Q: The target is a four helix bundle protein from a Flavobacteriales bacterium, possibly one domain of it, and the starting design is a 64-residue minibinder.

Target: MEQHEPPKKDLQERLEHFAIMVVKLTERMPMTPVGKYYSGQLLRSGGSAALNYGESQGGETHRDFTHKLKIVLKEMKESHVCLRIIRGAELHSDTSLVERALQEAKELVAIFTTSVKTAEQRSPRR

Starting binder: MDVEAVKDQVRNLVYTVKSKKEAEEKAQAIHDEVEDKVSDFDLVEIIGPIVLLVLKMEAREANQ

Predicted structure:
């Protein structure tokens, strides 16, 4: 059966996919001090975004939920900047993969920017 | 509330809306209809397709 029937956290899956894309991207970065630095930064931020979104469901208040979204947004913004540096400094030979990662980061930043604004404007759940 | 059905309603707007402005207007109407009927988490899950729709329309207009 090709259809996927269980309820899914679409954003969780996108963030996990982004984290995996980052893992694959950093496997082919230069083993220079610069390559190691940006590989490490990108791995941390890309992985952390998925983990913090996954934790947003855990028995939390509206304030806790909003806080977790802000962390996700921060990590995605850092990932996006890191990828822009990787592209601009030509630290990766697979330019198509870098552009795909940049596009995904841009979309996730846009999604979480709006999500944080909406959460900040919404009344706490009773 | 069938959150997945709402997400699909938003995604399907890509086939009918003619501009970024129309996409924003119709997505806002859906958002306003569901906002008070869903949890914080479910609302963020609905916001995903809304933002992606607007970005797709933005890209489409940039290529015209």

Where is the site?

A: It spans helical target residues including Asp10, Leu11, Arg14, Tyr53, His62, Phe65 and a face running from Glu107 to Thr118, with Pro7 to Lys9 and Arg122 in loops. All structures and binding effects here are computed predictions, not measurements.

Q: The binder's Phe41 rests against the target's Lys9, Tyr53, Gln57 and Phe65. Suppose we change phenylalanine 41 to tyrosine. What happens to binding?

A: Probably little, so the parent stays. The added hydroxyl hydrogen-bonds to Gln57, but the Lys9 contact goes, perhaps offsetting the gain.

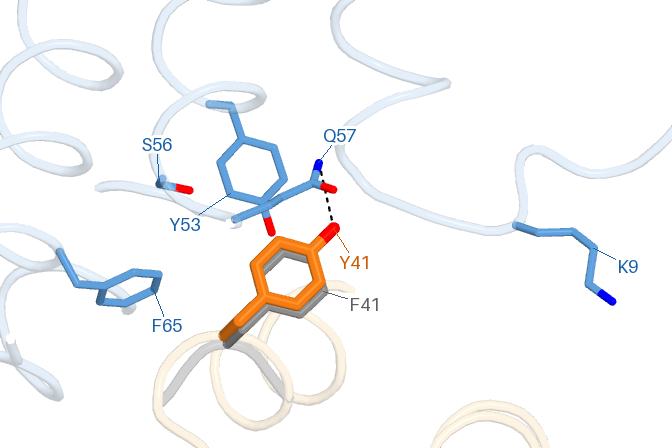
Phenylalanine 41 to tyrosine, with the old side chain gray, the new one orange, and target Lys9, Tyr53, Gln57 and Phe65 blue. These views use one predicted model apiece and draw its polar contacts as dashes; a bond that most other predictions lack is treated as absent in the text.

Q: Binder Val44, in helix 3, touches target Phe65 and Ser115. What does valine 44 to leucine do to the complex?

A: It is predicted to weaken it greatly. Leucine also reaches target Leu11, Tyr53 and Leu69, but the extra contacts may reflect crowding.

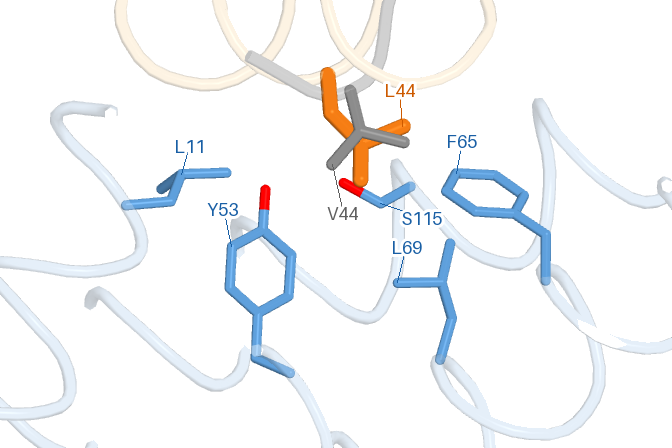
Valine 44 to leucine, with target Leu11, Tyr53, Phe65, Leu69 and Ser115.

Q: Binder Lys7, in helix 1, forms a salt bridge with target Asp10. Does lysine 7 to leucine improve, impair or maintain binding?

A: It likely impairs it. Leucine finds no lasting partner, and losing the charge pair is a plausible cause.

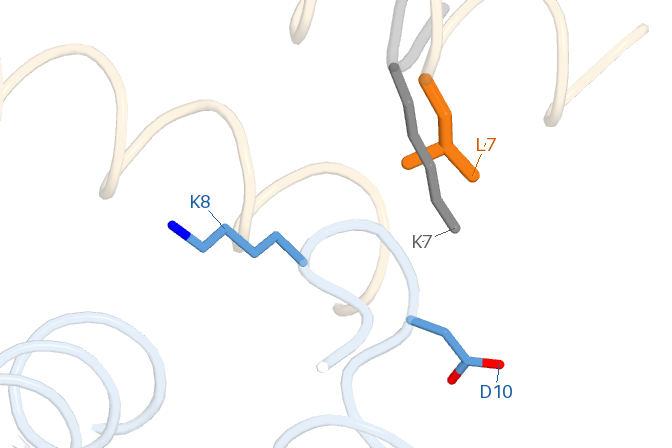
Lysine 7 to leucine, with target Lys8 and Asp10.

Q: Binder Asp8 has no stable target contact. Which way does binding move with aspartate 8 to glutamate?

A: Upward in the prediction, and this mutant becomes the parent. Glu8 has no stable contact either. Binder Glu45 gains a hydrogen bond to the target's Leu11 backbone and binder Phe41 leaves target Phe65, but the contacts offer no direct explanation.

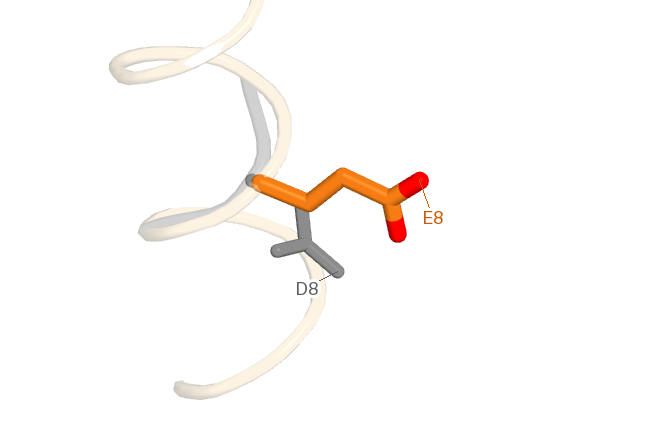
Aspartate 8 to glutamate, with no target residue near enough to draw.

Q: Binder Phe41 now touches target Lys9, Tyr53 and Gln57. Suppose this parent receives phenylalanine 41 to tyrosine?

A: Binding would probably weaken. The ring trades Lys9 for target Phe65, while binder Glu45 loses its hold on target Lys9 and the Asp10 backbone, which may explain the cost.

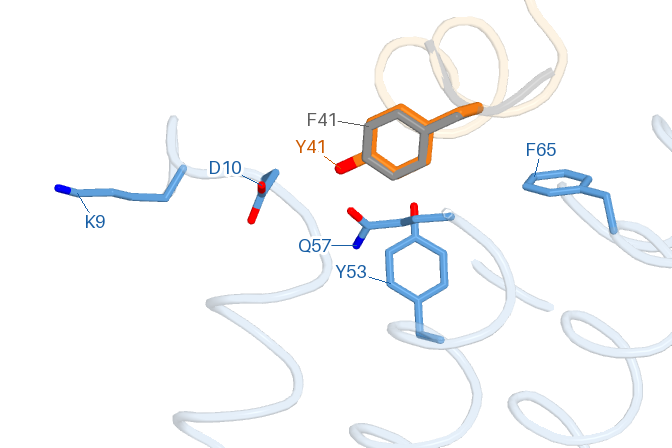
Phenylalanine 41 to tyrosine, with target Lys9, Asp10, Tyr53, Gln57 and Phe65.

Q: Binder Gly48, in helix 3, only grazes target Leu11 and Ile111. What does glycine 48 to alanine do to the complex?

A: It is predicted to strengthen it, so Ala48 joins Glu8 in the parent. The methyl group settles against both hydrophobic residues, probably filling a small gap. Alanine also favors a helix more than glycine does.

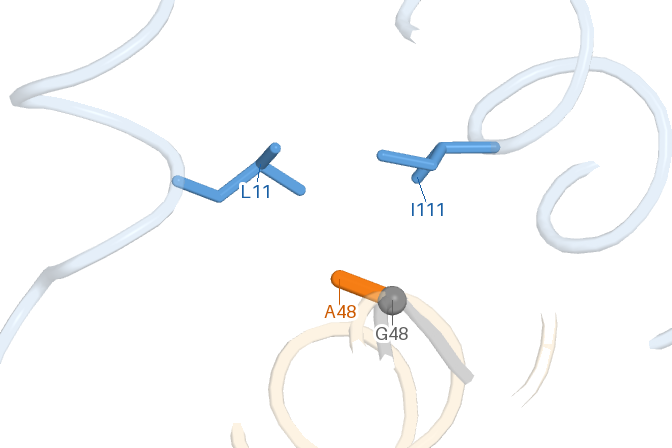
Glycine 48 to alanine, with target Leu11 and Ile111.

Q: At that spot against Leu11 and Ile111, is alanine 48 to phenylalanine likely to improve, impair or maintain binding?

A: Likely to impair it severely. The ring additionally meets target Asp10 and Arg14, and the binder shifts position, suggesting that the gap cannot hold it.

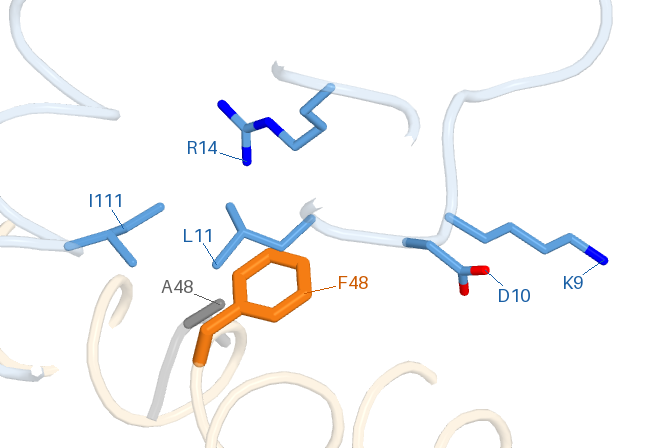
Alanine 48 to phenylalanine, with target Asp10, Leu11, Arg14 and Ile111.

Q: In the Ala48 parent, Phe41 still touches target Lys9, Tyr53 and Gln57. Where does phenylalanine 41 to tyrosine move binding here?

A: Predicted binding stays about flat, and Phe41 remains. Tyrosine again exchanges Lys9 for target Phe65. The hydroxyl shows no clear advantage in any of these parents.

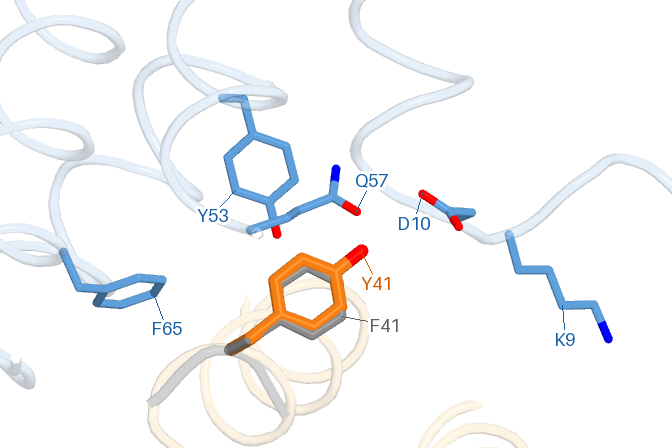
Phenylalanine 41 to tyrosine, with target Lys9, Tyr53, Gln57 and Phe65.

Q: Binder Glu4, in helix 1, lies against target Pro7 and Lys8, hydrogen-bonds to the Lys8 backbone, and sits near the like-charged Asp10. Suppose we change glutamate 4 to aspartate?

A: Binding would probably change little, so Glu4 stays. The shorter side chain loses those contacts. They may be worth little, or reduced repulsion may compensate.

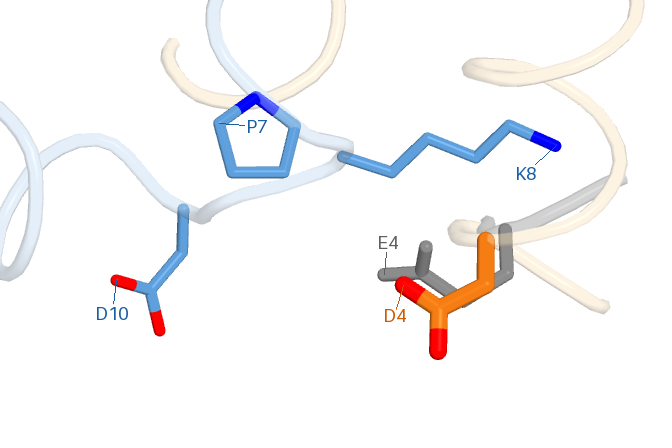
Glutamate 4 to aspartate, with target Pro7, Lys8 and Asp10.

Q: Binder Val44 now sits among target Tyr53, Phe65 and Ser115. How does valine 44 to isoleucine affect the complex?

A: It is expected to weaken it. Isoleucine reaches target Leu69 but loses Tyr53. As with leucine, an extra carbon seems to fit poorly.

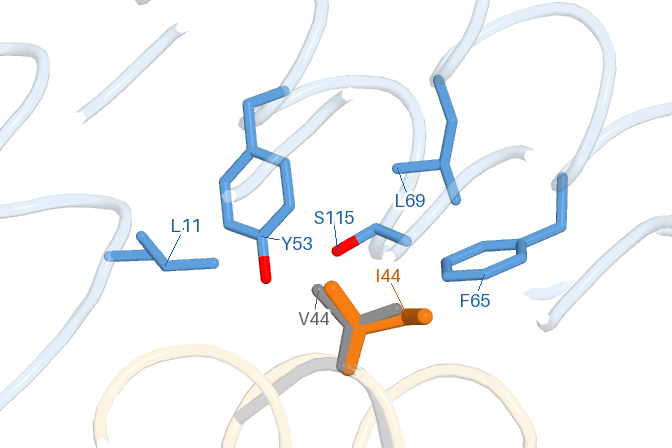
Valine 44 to isoleucine, with target Tyr53, Phe65, Leu69 and Ser115.

Q: Val38, in a binder loop, hydrogen-bonds through its backbone to target Arg122. What is your estimate for valine 38 to tryptophan?

A: It likely impairs binding badly. The backbone keeps that bond and adds one to target Arg125, but binder Phe41 and Glu45 lose contact with target Lys9. The bulky ring may disturb the loop leading into helix 3.

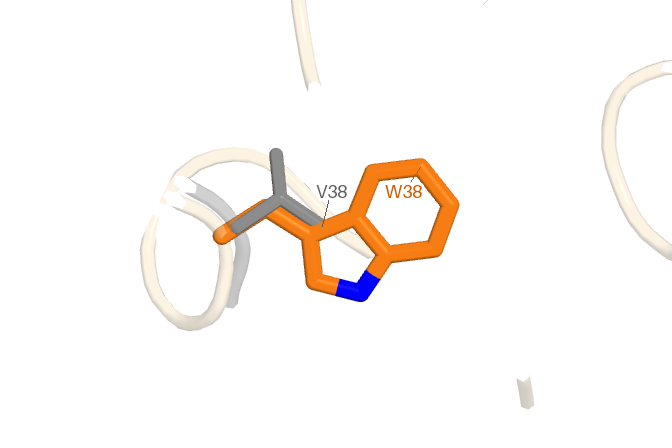
Valine 38 to tryptophan, with no target residue near enough to draw.

Q: Binder Ala27, in helix 2, has no lasting target contact. Which way does alanine 27 to valine move binding?

A: Essentially nowhere, by prediction, and the parent stands. Valine also stays clear of the target, and the interface contacts are unchanged.

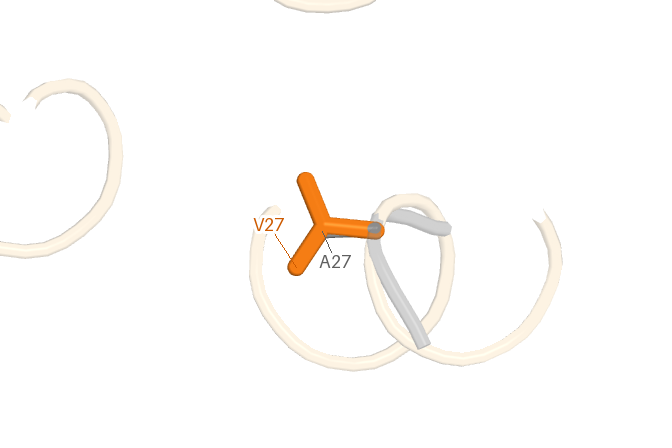
Alanine 27 to valine, with no target residue near enough to draw.

Q: Back to binder Ala48, against target Leu11 and Ile111. Suppose we change alanine 48 to arginine?

A: Binding would probably weaken drastically. The mutant cannot be placed reliably on the target, so its contacts are unknown. A long, charged side chain presumably cannot fit this small hydrophobic space.

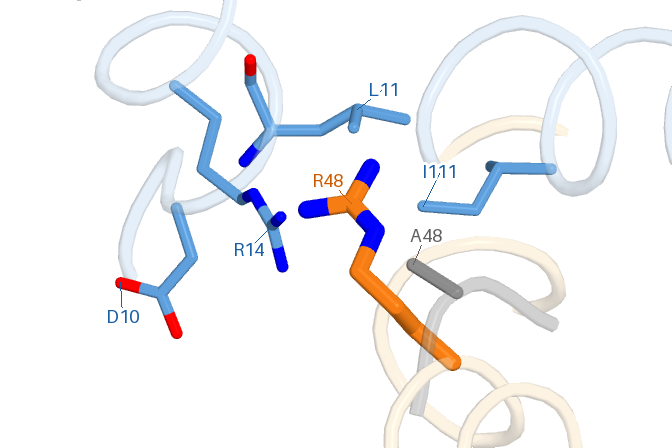
Alanine 48 to arginine, overlaid on the parent's pose, with target Asp10, Leu11, Arg14 and Ile111.

Q: Binder Leu55, further along helix 3, leans on target Glu107. What does leucine 55 to tyrosine do to the complex?

A: It weakens it greatly in the prediction. Tyrosine keeps Glu107 and hydrogen-bonds to target Lys106, but distant contacts vanish, including binder Val44 with target Tyr53. The larger ring may alter how the helix sits.

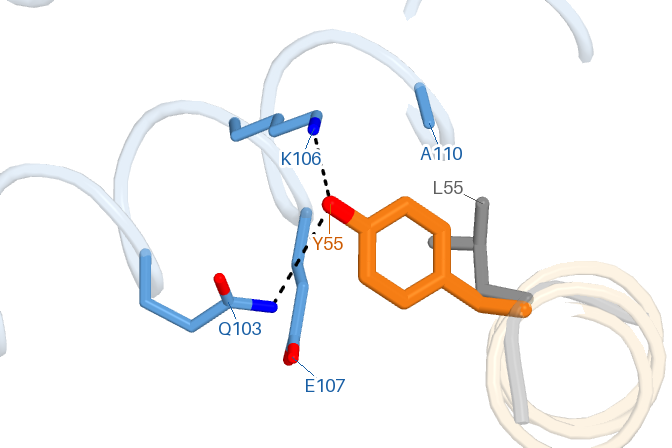
Leucine 55 to tyrosine, with target Gln103, Lys106, Glu107 and Ala110.

Q: Binder Asp40, early in helix 3, touches target His62 and Phe65, with a hydrogen bond to His62 and a salt bridge to Arg122. Does aspartate 40 to tryptophan improve, impair or maintain binding?

A: It likely impairs it severely. Tryptophan retains those neighbors and a hydrogen bond to His62, but cannot pair with the charge of Arg122. Lost attraction and added bulk may both matter.

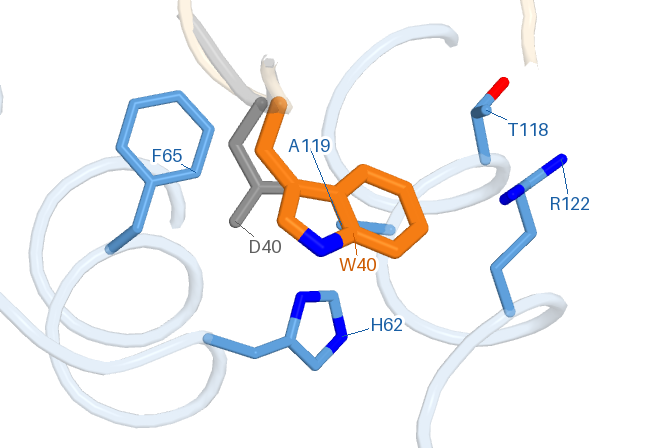
Aspartate 40 to tryptophan, with target His62, Phe65 and Arg122.

Q: Binder Leu52 nestles against target Arg14, Glu107 and Ile111. Which direction does binding take with leucine 52 to tyrosine?

A: Sharply downward, as modelled. Tyrosine leaves those partners for target Pro6, Pro7 and a hydrogen bond to the His4 backbone. The ring probably cannot occupy leucine's place.

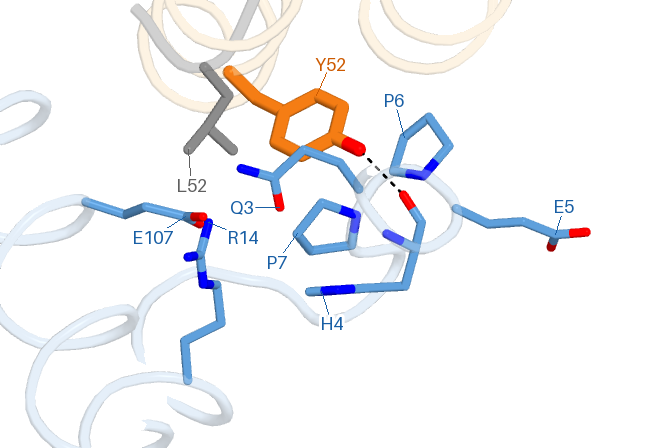
Leucine 52 to tyrosine, with target His4, Pro6, Pro7, Arg14 and Glu107.

Q: Binder Ile47 lies across target Thr114 and Thr118. Suppose we change isoleucine 47 to asparagine?

A: Binding would probably become much weaker. Asparagine merely brushes Thr118. Although threonines are polar, their methyl groups may make this patch better suited to a hydrophobic partner.

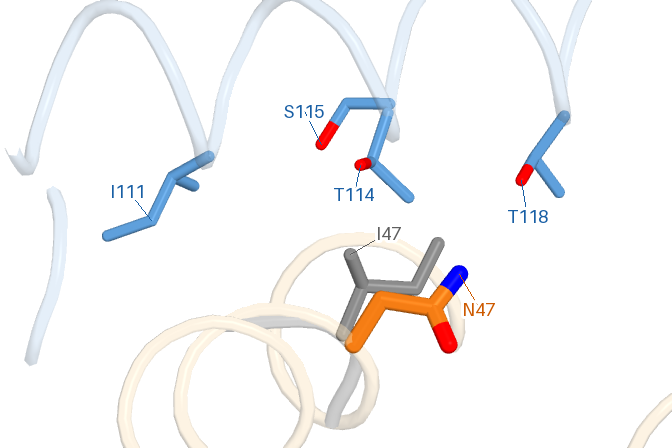
Isoleucine 47 to asparagine, with target Ile111, Thr114, Ser115 and Thr118.

Q: With binder Val44 still against target Tyr53, Phe65 and Ser115, what does valine 44 to asparagine do to the complex?

A: It is predicted to weaken it. Asparagine hydrogen-bonds to Tyr53 and Ser115 and touches target Phe65 and Leu69, but that may not repay stripping water from its amide. Together with leucine and isoleucine, this suggests a preference for something both compact and nonpolar.

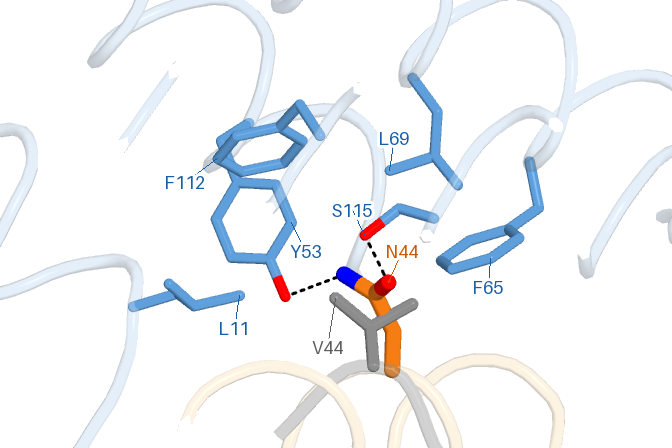
Valine 44 to asparagine, with target Tyr53, Phe65, Leu69 and Ser115.

Q: Binder Glu45 touches target Lys9 and hydrogen-bonds to Tyr53 and the backbone of Asp10 and Leu11, close to Asp10's negative charge. What is your estimate for glutamate 45 to lysine?

A: It likely impairs binding greatly. Lysine only skims Tyr53, and the binder shifts. Its side chain cannot accept hydrogen bonds from backbone NH groups as a carboxylate does, which probably outweighs any relief from repulsion.

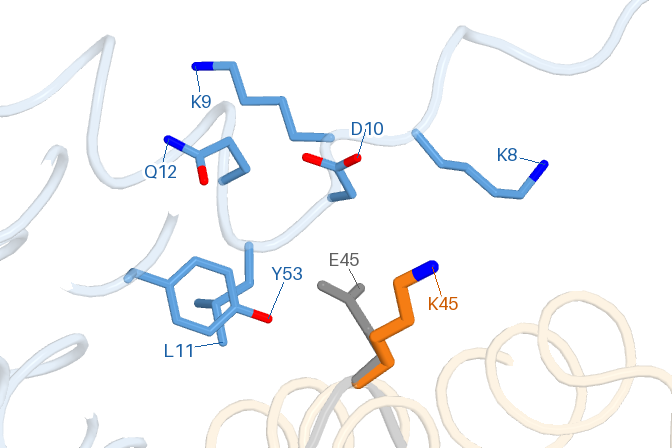
Glutamate 45 to lysine, with target Lys9, Asp10, Leu11 and Tyr53.

Q: Which design comes out best overall?

A: The one carrying aspartate 8 to glutamate and glycine 48 to alanine. It is predicted to bind better than the start, and its interface is modelled with confidence.

Final binder: MDVEAVKEQVRNLVYTVKSKKEAEEKAQAIHDEVEDKVSDFDLVEIIAPIVLLVLKMEAREANQ

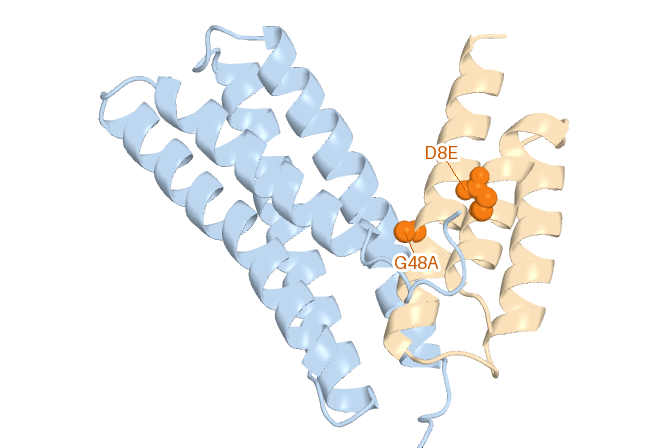
The final complex, with the target pale blue, the binder pale orange, and the edited Glu8 and Ala48 side chains as orange spheres.

Q: What does this target want from a binder?

A: The predictions favor an interface carried by helix 3, with closely sized nonpolar side chains. Binder Val44 fits beside target Tyr53 and Phe65, Ile47 covers target Thr114 and Thr118, and Ala48 fills the space at target Leu11 and Ile111. Leucine is preferred to tyrosine at binder positions 52 and 55, and phenylalanine suffices at 41.

They also favor acidic anchors: binder Asp40 for target His62 and Arg122, and binder Glu45 for target Tyr53 and the backbone at Asp10 and Leu11. In the binder's helix 1, Lys7 pairs with target Asp10, and Glu8 helps for unclear reasons.

The predictions argue against bulky replacements at binder positions 38, 40 and 48, enlarging 44, putting asparagine at 44 or 47, and reversing the charge at 45. Added contacts or hydrogen bonds appear to count for little when they disturb the existing fit.